The target is an HTH-like domain-containing protein from Enterobacterales.

Target sequence: MKYVFIEKHQAEFSIKAMCRVLQVARSGWYAWRQRRHQINRRQQFRLVCDDAVRQTFAKAKQRYGAPRLADELPEYNIKTIAASLRRQGLRAKASRRFSPLSYREHV

Starting nanobody, numbered sequentially rather than by an antibody scheme: EVQLVESGGGLVQPGGSLRLSCVGSGRTSGILYTGWYRQAPGQEPEFLARIYYDGLTDYADSVKGRFTISRDLAKSTVYLQMDYLKPEDTAVYYCNAELVRRGDNAWGQGTQVTVSS

This is the structural model for those sequences.
């Protein structure tokens, strides 16, 4: 409650003054804000990771699985990339460079 | 590695406007969110604005209504539009990117903004 009030009114009053009036430590406010930021960080991480995996997968013409994508995306480990592929329903095509002449749908 | 380069700083009269640019290069797929900070001589760094990956924004109270953060994803560029500038806005302005690796940040070298008559 007190920290939500500080967050809501920080445009109007200083953090120092609100902490004094509400009888909370400034360190307690910053610790609380850091925890909120960490939760939001996980959401942003997932969005960034999923987009990077999807874009790299498309550049590889859908031929790369998680180990090969990890070579292109060193900021993510193989398990993270694999989880992203599963979440998005992205499956690497078999290494087929040649398709039958007549049909290429759903192959 | 992510590299950030700020530009657009300079001298402007009070009440004037500037637009800062932050161009990202390198492993930009590793950026969670990008923001702006400033530091005047003898002062602690001050958070100004942040844009998240999903496009949501945060502003410091001291600049809300005068500064606007935006981005151009195709150019890997984040902007800070600064309107109604005051002498107290005089500082070095830094671009910062929070990276997917925990605890990692990228910082630009900064651009000087001077508001003086």
């Amino acid at each position: 409650m007190k920290y939500v009030f500080i967050e809501k009114h920080q445009a109007e009053f200083s953090i120092k003054a609100m902490c004094r009036v509400l009888q909370v430590a400034r360190s307690g406010w910053y610790a609380w804000r850091q925890r909120r930021h960490q939760i939001n960080r996980r959401q942003q991480f997932r969005l960034v990771c999923d987009d990077a995996v999807r874009q790299t997968f498309a550049k590889a013409k859908q031929r790369y699985g998680a180990p090969r994508l990890a070579d292109e995306l060193p900021e993510y480990n193989i398990k993270t990339i694999a989880a992203s592929l599963r979440r998005q329903g992205l499956r690497a095509k078999a290494s087929r460079r040649f398709s039958p002449l007549s049909y290429r749908e759903h192959v | 590695e992510v590299q950030l380069v700020e530009s657009g700083g300079g001298l402007v009269q009070p009440g004037g406007s500037l637009r800062l640019s932050c161009v990202g290069s390198g492993r930009t797929s590793g950026i969670l969110y990008t923001g702006w900070y400033r530091q005047a001589p003898g002062q602690e760094p001050e958070f100004l604005a942040r844009i998240y990956y999903d496009g949501l924004t945060d502003y410091a109270d001291s600049v809300k209504g005068r500064f606007t953060i935006s981005r151009d994803l195709a150019k890997s560029t984040v902007y800070l539009q600064m309107d109604y500038l005051k002498p107290e806005d005089t500082a070095v302005y830094y671009c910062n990117a929070e990276l997917v690796r925990r605890g990692d940040n990228a910082w630009g070298q900064g651009t000087q903004v001077t508001v003086s008559s």

Every structure and every effect on binding below is a computational prediction, not a measurement.

## Trial 1: L32→F and D54→A

The L32→F, D54→A variant is built from the starting nanobody, the first baseline, and is predicted to be a much weaker binder. In the baseline, L32 in CDR1 lies against target R41, Q44, F45 and V48, while D54 in CDR2 hydrogen-bonds to target Q44. The variant has no reliable pose. Crowding by phenylalanine or loss of the aspartate's hydrogen bonding could be responsible.

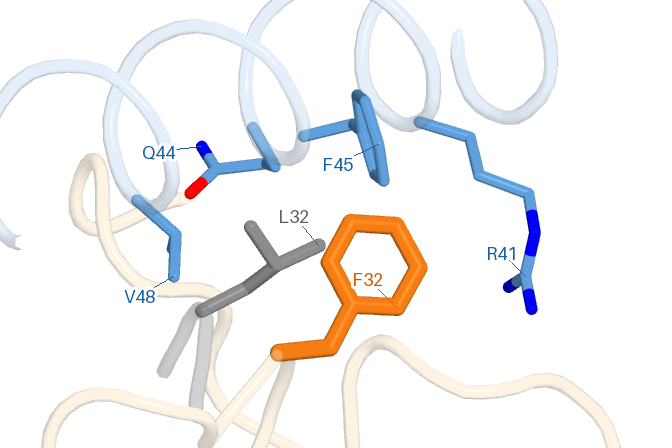
L32→F beside target R41, Q44, F45 and V48, with the old side chain gray, the new one orange and target residues blue. Throughout, dashed lines are the polar contacts of just the one model drawn; the text counts only contacts that most of the models share.

## Trial 2: V100→F and R101→H

The CDR3 changes V100→F and R101→H are predicted to reduce affinity sharply. Binder V100 rests on target F45, E75 and Y76, and its backbone hydrogen-bonds to target R41, whereas binder R101 only grazes the surface. The variant cannot be placed with confidence, perhaps because phenylalanine is too bulky, although neither change is tested alone.

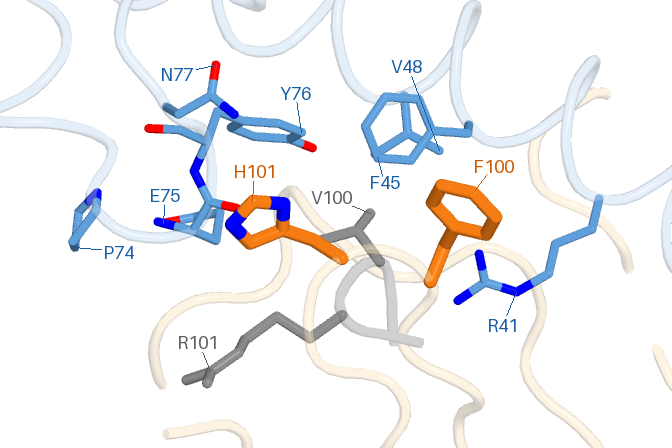
V100→F and R101→H laid onto the baseline pose, near target R41, F45, E75 and Y76.

## Trial 3: Y52→F and L99→W

After Y52→F and L99→W, the modelled interface is far less stable. Baseline Y52 in CDR2 leans on target Q44, and L99 in CDR3 hydrogen-bonds through its backbone to target R41. With no dependable pose for the variant, the contacts cannot distinguish the missing hydroxyl from the added bulk.

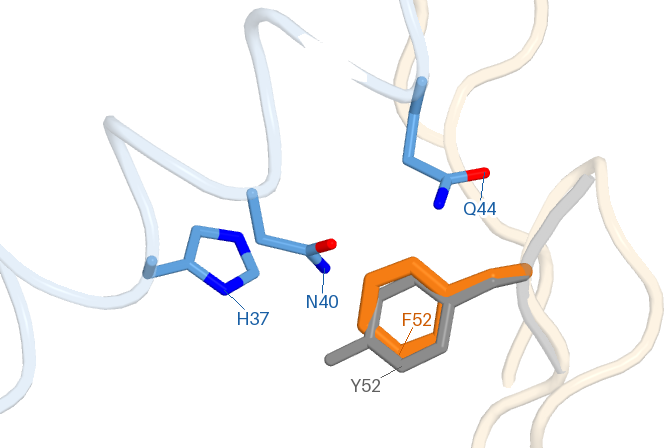
Y52→F laid onto the baseline pose, near target H37, N40 and Q44.

## Trial 4: I31→V

The nanobody carrying I31→V roughly matches the baseline in predicted binding, and the change is not kept. Either side chain at this CDR1 position only brushes target V48, so removing a methyl group probably costs little.

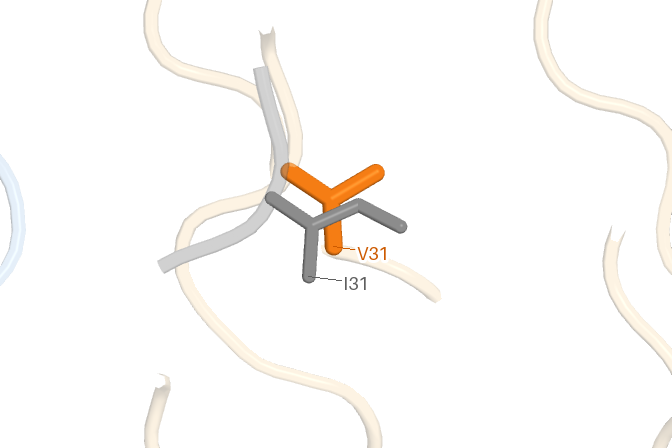
I31→V, with no target residue close enough to be drawn.

## Trial 5: E98→D and R102→E

With E98→D and R102→E in CDR3, the variant is the stronger predicted binder and becomes the baseline. The shorter D98 keeps the salt bridge to target R41. Binder R102 puts a positive charge near that same arginine, whereas E102 makes no lasting contact. Relief of repulsion is a plausible benefit, though the changes are not separated.

The pose also shifts. Binder R27 exchanges a hydrogen bond to the backbone of target E72 for one to that of P74, and its salt bridge with target E75 gives way to packing. The backbone of binder T28 bonds to target E75, and binder L32 leaves target R41.

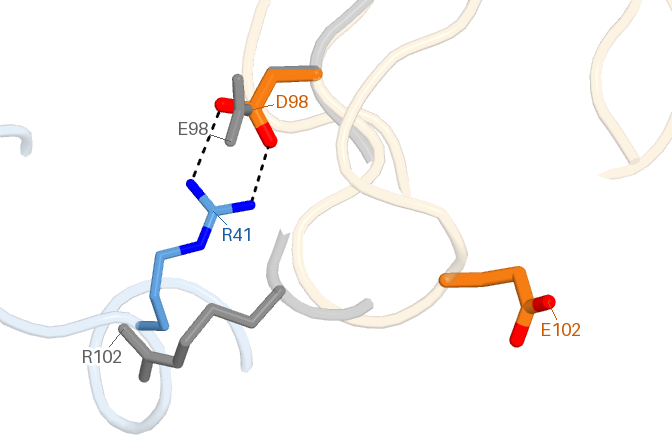
E98→D and R102→E near target R41, with the old binder laid onto the new pose.

## Trial 6: S29→D and D98→S

The pair S29→D and D98→S is computed to be strongly affinity-reducing. Baseline S29 in CDR1 hydrogen-bonds to target E75 and Y76. No convincing pose emerges, but the chemistry suggests two problems: aspartate brings negative charge toward target E75, and serine cannot form the salt bridge to target R41.

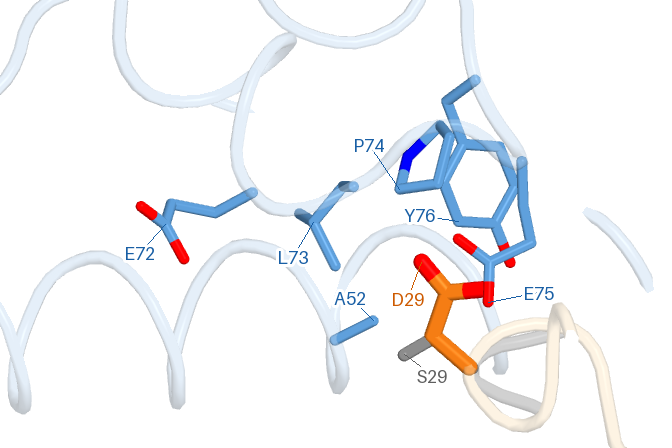
S29→D laid onto the baseline pose, near target E72, P74, E75 and Y76.

## Trial 7: S29→W and I31→Q

The interface after the CDR1 changes S29→W and I31→Q is expected to be much less stable. The variant's placement is uncertain. Tryptophan may not fit where the small serine bonds to target E75, although a cost from putting polar glutamine near target V48 cannot be excluded.

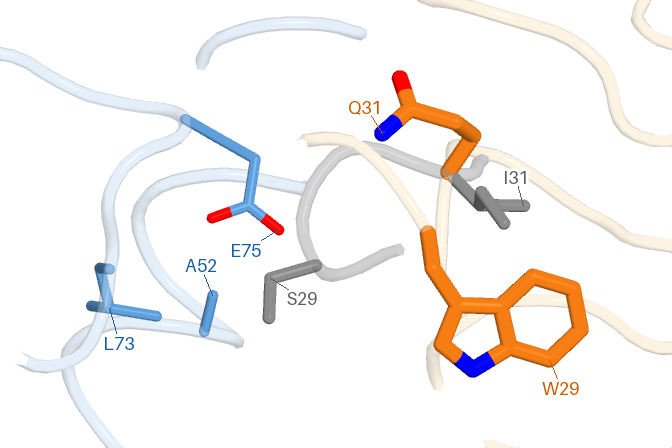
S29→W and I31→Q laid onto the baseline pose, near target A52, L73 and E75.

## Trial 8: Y33→I

Carrying Y33→I, the nanobody outperforms the baseline in predicted binding and replaces it. Tyrosine at this CDR1 position has no persistent contact, whereas isoleucine rests against target R41, plausibly along the arginine's nonpolar stem. The pose shifts, bringing binder L32 onto target R41 and F45, and binder R50 onto target H37. These gains apparently outweigh the contacts that binder R27 loses with target P74 and E75.

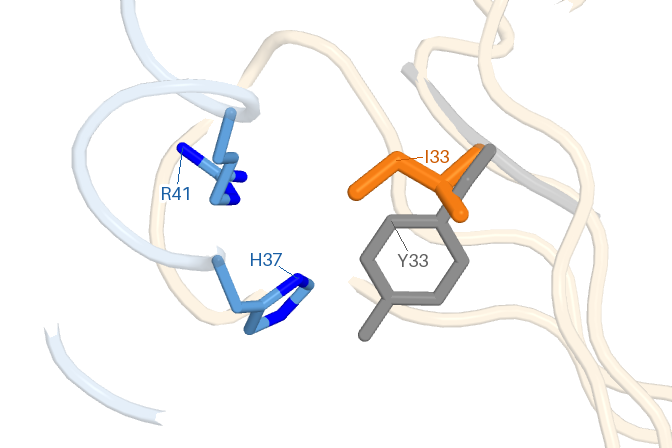
Y33→I near target H37 and R41, with the old binder laid onto the new pose.

## Trial 9: V100→P

The V100→P variant is predicted to bind more strongly and becomes the baseline. Valine contacts target F45 and Y76; proline retains these and adds target E75, which binder R101 now also meets. Proline offers the aromatic residues a compact nonpolar ring and may hold CDR3 in a suitable shape.

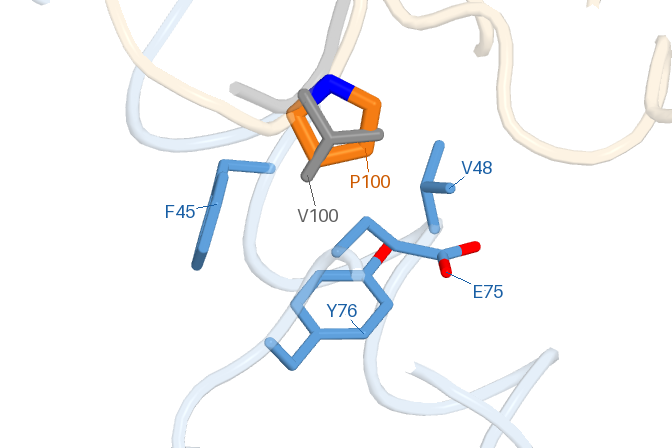
V100→P beside target F45, V48, E75 and Y76.

## Trial 10: L32→V and I33→T

Together, L32→V and I33→T greatly reduce computed affinity. Valine still reaches target Q44 and F45 but not R41 or V48, and threonine loses the isoleucine's contact with target R41. Binder D98 also loses packing against that arginine, and binder D61 its hydrogen bond to target Y30. A new hydrogen bond from binder R50 to target H37 apparently cannot offset the reduced nonpolar coverage.

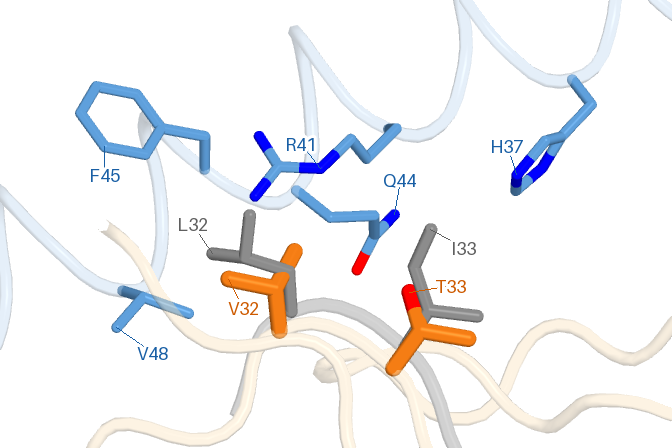
L32→V and I33→T beside target H37, R41, Q44, F45 and V48.

## Trial 11: L56→K and Y59→M

After L56→K and Y59→M in CDR2, the modelled interface is about as stable as before, and the baseline stands. Lysine adds a hydrogen bond to target Q43 where leucine has no steady partner, but such bonds often gain little in competition with water. Binder position 59 bonds to target R33 through its backbone, which methionine preserves.

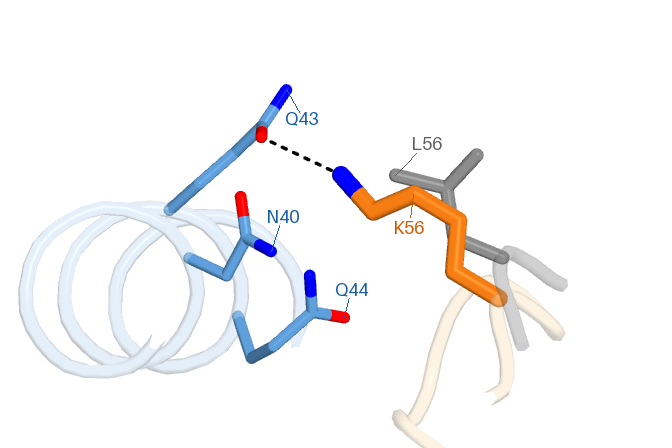
L56→K beside target N40, Q43 and Q44.

## Trial 12: Y52→K

The nanobody with Y52→K falls far below the baseline in predicted binding. Binder Y52 now hydrogen-bonds to target H37 and lies across H37, N40 and Q44; lysine keeps only the Q44 contact. Binder D58, Y59 and D61 also lose their bonds to target R33, suggesting that the tyrosine helps position this whole stretch.

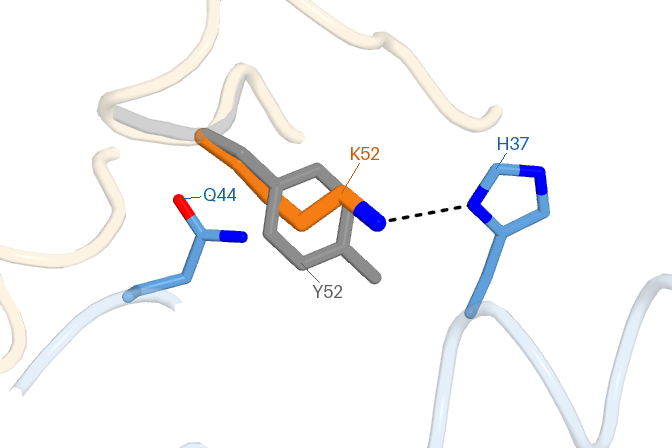
Y52→K near target H37 and Q44, with the old binder laid onto the new pose.

## Trial 13: Y52→F and D98→L

The variant combining Y52→F and D98→L is a much weaker predicted binder. It yields no trustworthy pose. Phenylalanine lacks the hydroxyl for bonding to target H37, and leucine lacks the charge for pairing with target R41, so either loss could contribute.

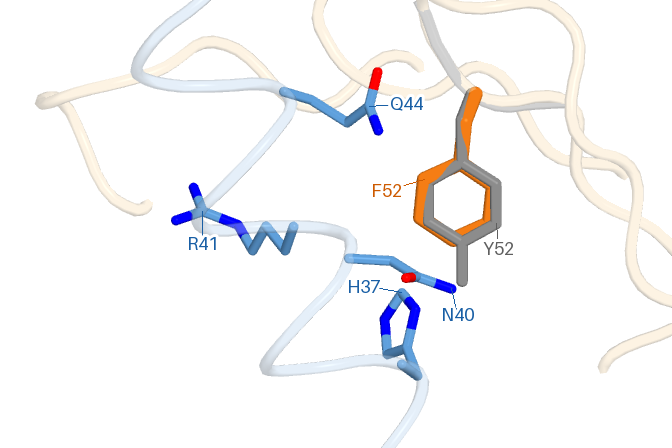
Y52→F laid onto the baseline pose, near target H37, N40, R41 and Q44.

## Trial 14: I33→R and D98→Y

The changes I33→R and D98→Y are predicted to be strongly affinity-reducing. Both baseline residues contact target R41. The variant's position is unresolved, but adding a positive charge near that arginine while removing its acidic partner is likely to be unfavorable.

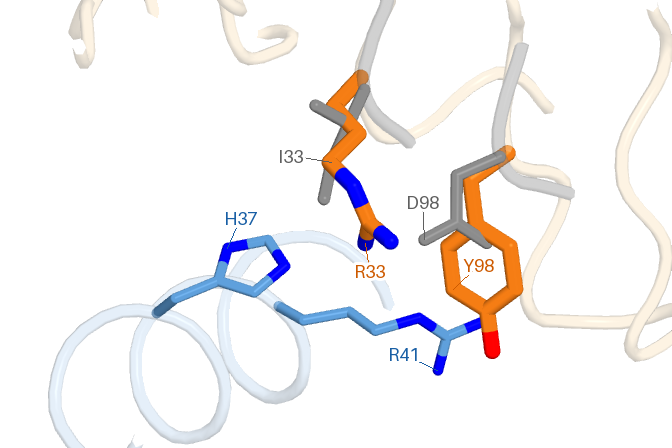
I33→R and D98→Y laid onto the baseline pose, near target H37 and R41.

## Trial 15: P100→D and R101→E

With P100→D and R101→E, the interface is expected to be far less stable. Baseline P100 sits against target F45, E75 and Y76, with binder R101 also on E75. No reliable pose results. The new carboxylates may repel target E75, and aspartate is probably a poor partner for the aromatic patch.

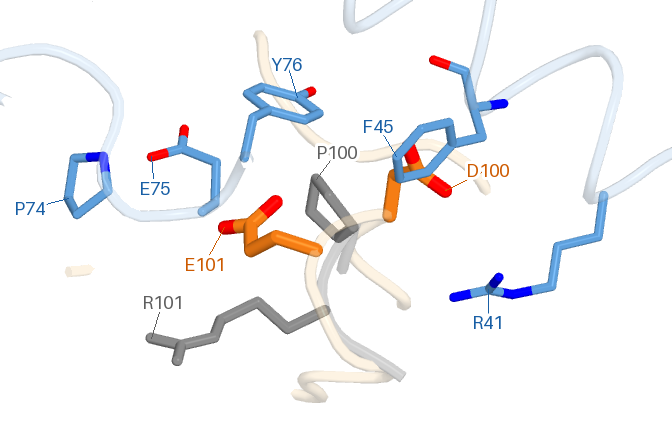
P100→D and R101→E laid onto the baseline pose, near target F45, E75 and Y76.

## Trial 16: R50→N

The nanobody carrying R50→N in CDR2 underperforms the baseline in predicted binding. Arginine lies against target H37, which the shorter asparagine scarcely reaches, so length may matter here. Binder D58 also loses its salt bridge to target R33, and binder K64 its contact with target Q10.

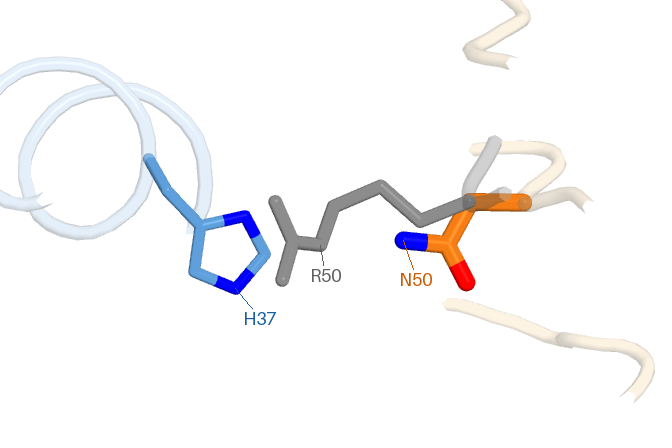
R50→N beside target H37.

## Trial 17: Y53→F and P100→V

The Y53→F, P100→V variant is predicted to bind much more weakly. In CDR2, phenylalanine retains packing against target L47, V48 and D51, but loses the hydrogen bond to D51 and packing against Q44. Valine contacts the same residues as proline, although binder R101 leaves target E75. Reversing trial 9 probably explains part of the loss, leaving the hydroxyl's share uncertain.

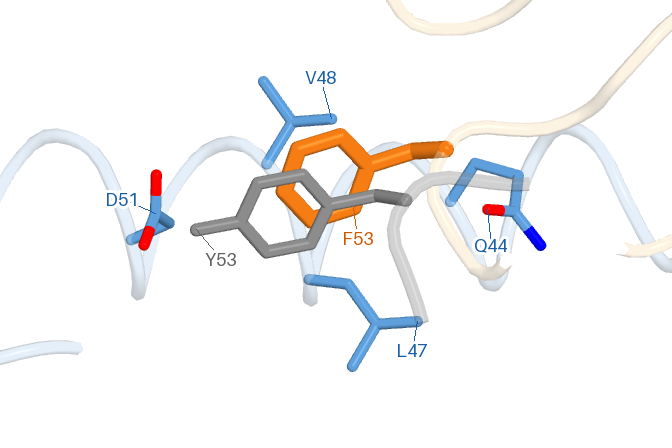
Y53→F beside target Q44, L47, V48 and D51.

## Trial 18: Y52→N

The single change Y52→N greatly reduces computed affinity. The variant has no well-defined pose. Asparagine can hydrogen-bond, but probably lacks the reach and broad surface with which tyrosine spans target H37, N40 and Q44.

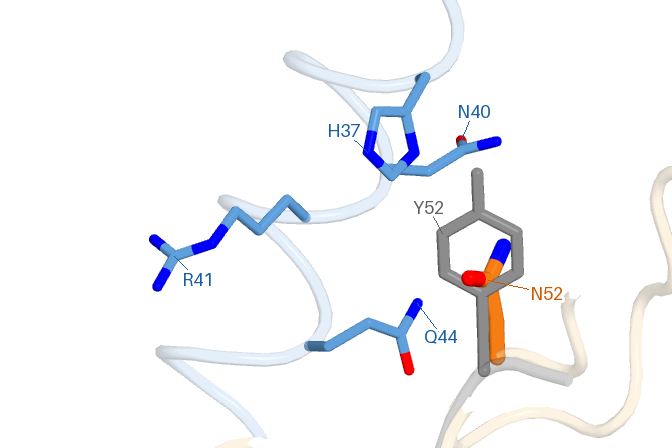
Y52→N laid onto the baseline pose, near target H37, N40, R41 and Q44.

## Trial 19: Y59→F

After Y59→F, the modelled interface is about as stable as before, and the change is not kept. The backbone hydrogen bond to target R33 persists, as it does with methionine, suggesting that this side chain matters little. Binder D61 gains packing against target Y30 without evident benefit.

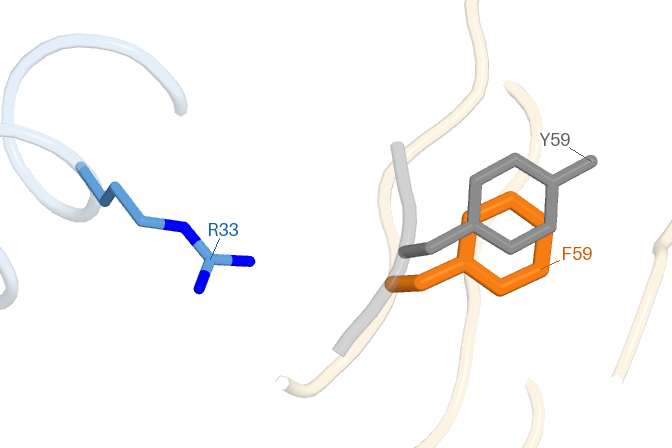
Y59→F beside target R33.

## Final design

The best design, reached in trial 9, carries Y33→I, E98→D, V100→P and R102→E. Its predicted binding is far better than that of the starting nanobody, with moderate confidence in the modelled interface.

Final sequence: EVQLVESGGGLVQPGGSLRLSCVGSGRTSGILITGWYRQAPGQEPEFLARIYYDGLTDYADSVKGRFTISRDLAKSTVYLQMDYLKPEDTAVYYCNADLPREGDNAWGQGTQVTVSS

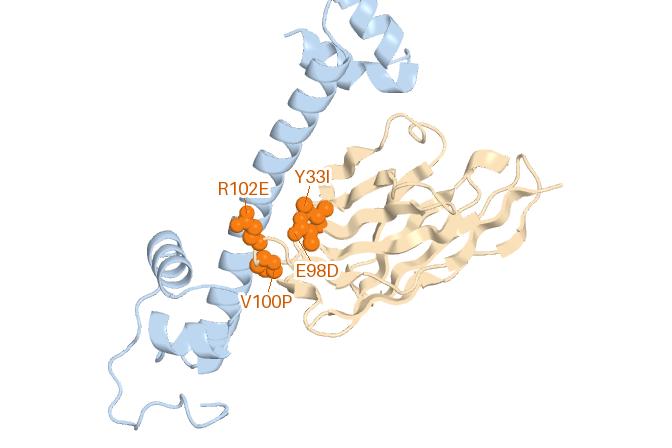
The final complex, with the target pale blue, the binder pale orange and side chains that differ from the start as orange spheres.

## What the predictions favor

Around target R41, the predictions favor aliphatic side chains at binder positions 32 and 33, here leucine and isoleucine, and an acid at 98, with no positive charge at 102. Against target F45, E75 and Y76, they favor a compact nonpolar residue at binder position 100, with proline ahead of valine.

In CDR2, they favor tyrosine at 52, spanning target H37, N40 and Q44, and the long arginine at 50. Binder Y53 and D54 engage target Q44, with Y53 also reaching target D51, though neither is tested alone. Binder D58 and framework D61 supply acidic partners for target R33. Binder positions 31, 56 and 59 tolerate some substitution.

The clearest changes to avoid are lysine or asparagine at binder position 52 and asparagine at 50. Paired changes also argue, less directly, against removing the acid at 98, shrinking 32 and 33, placing bulky aromatics at 29, 32 or 100, and adding acids that face target E75.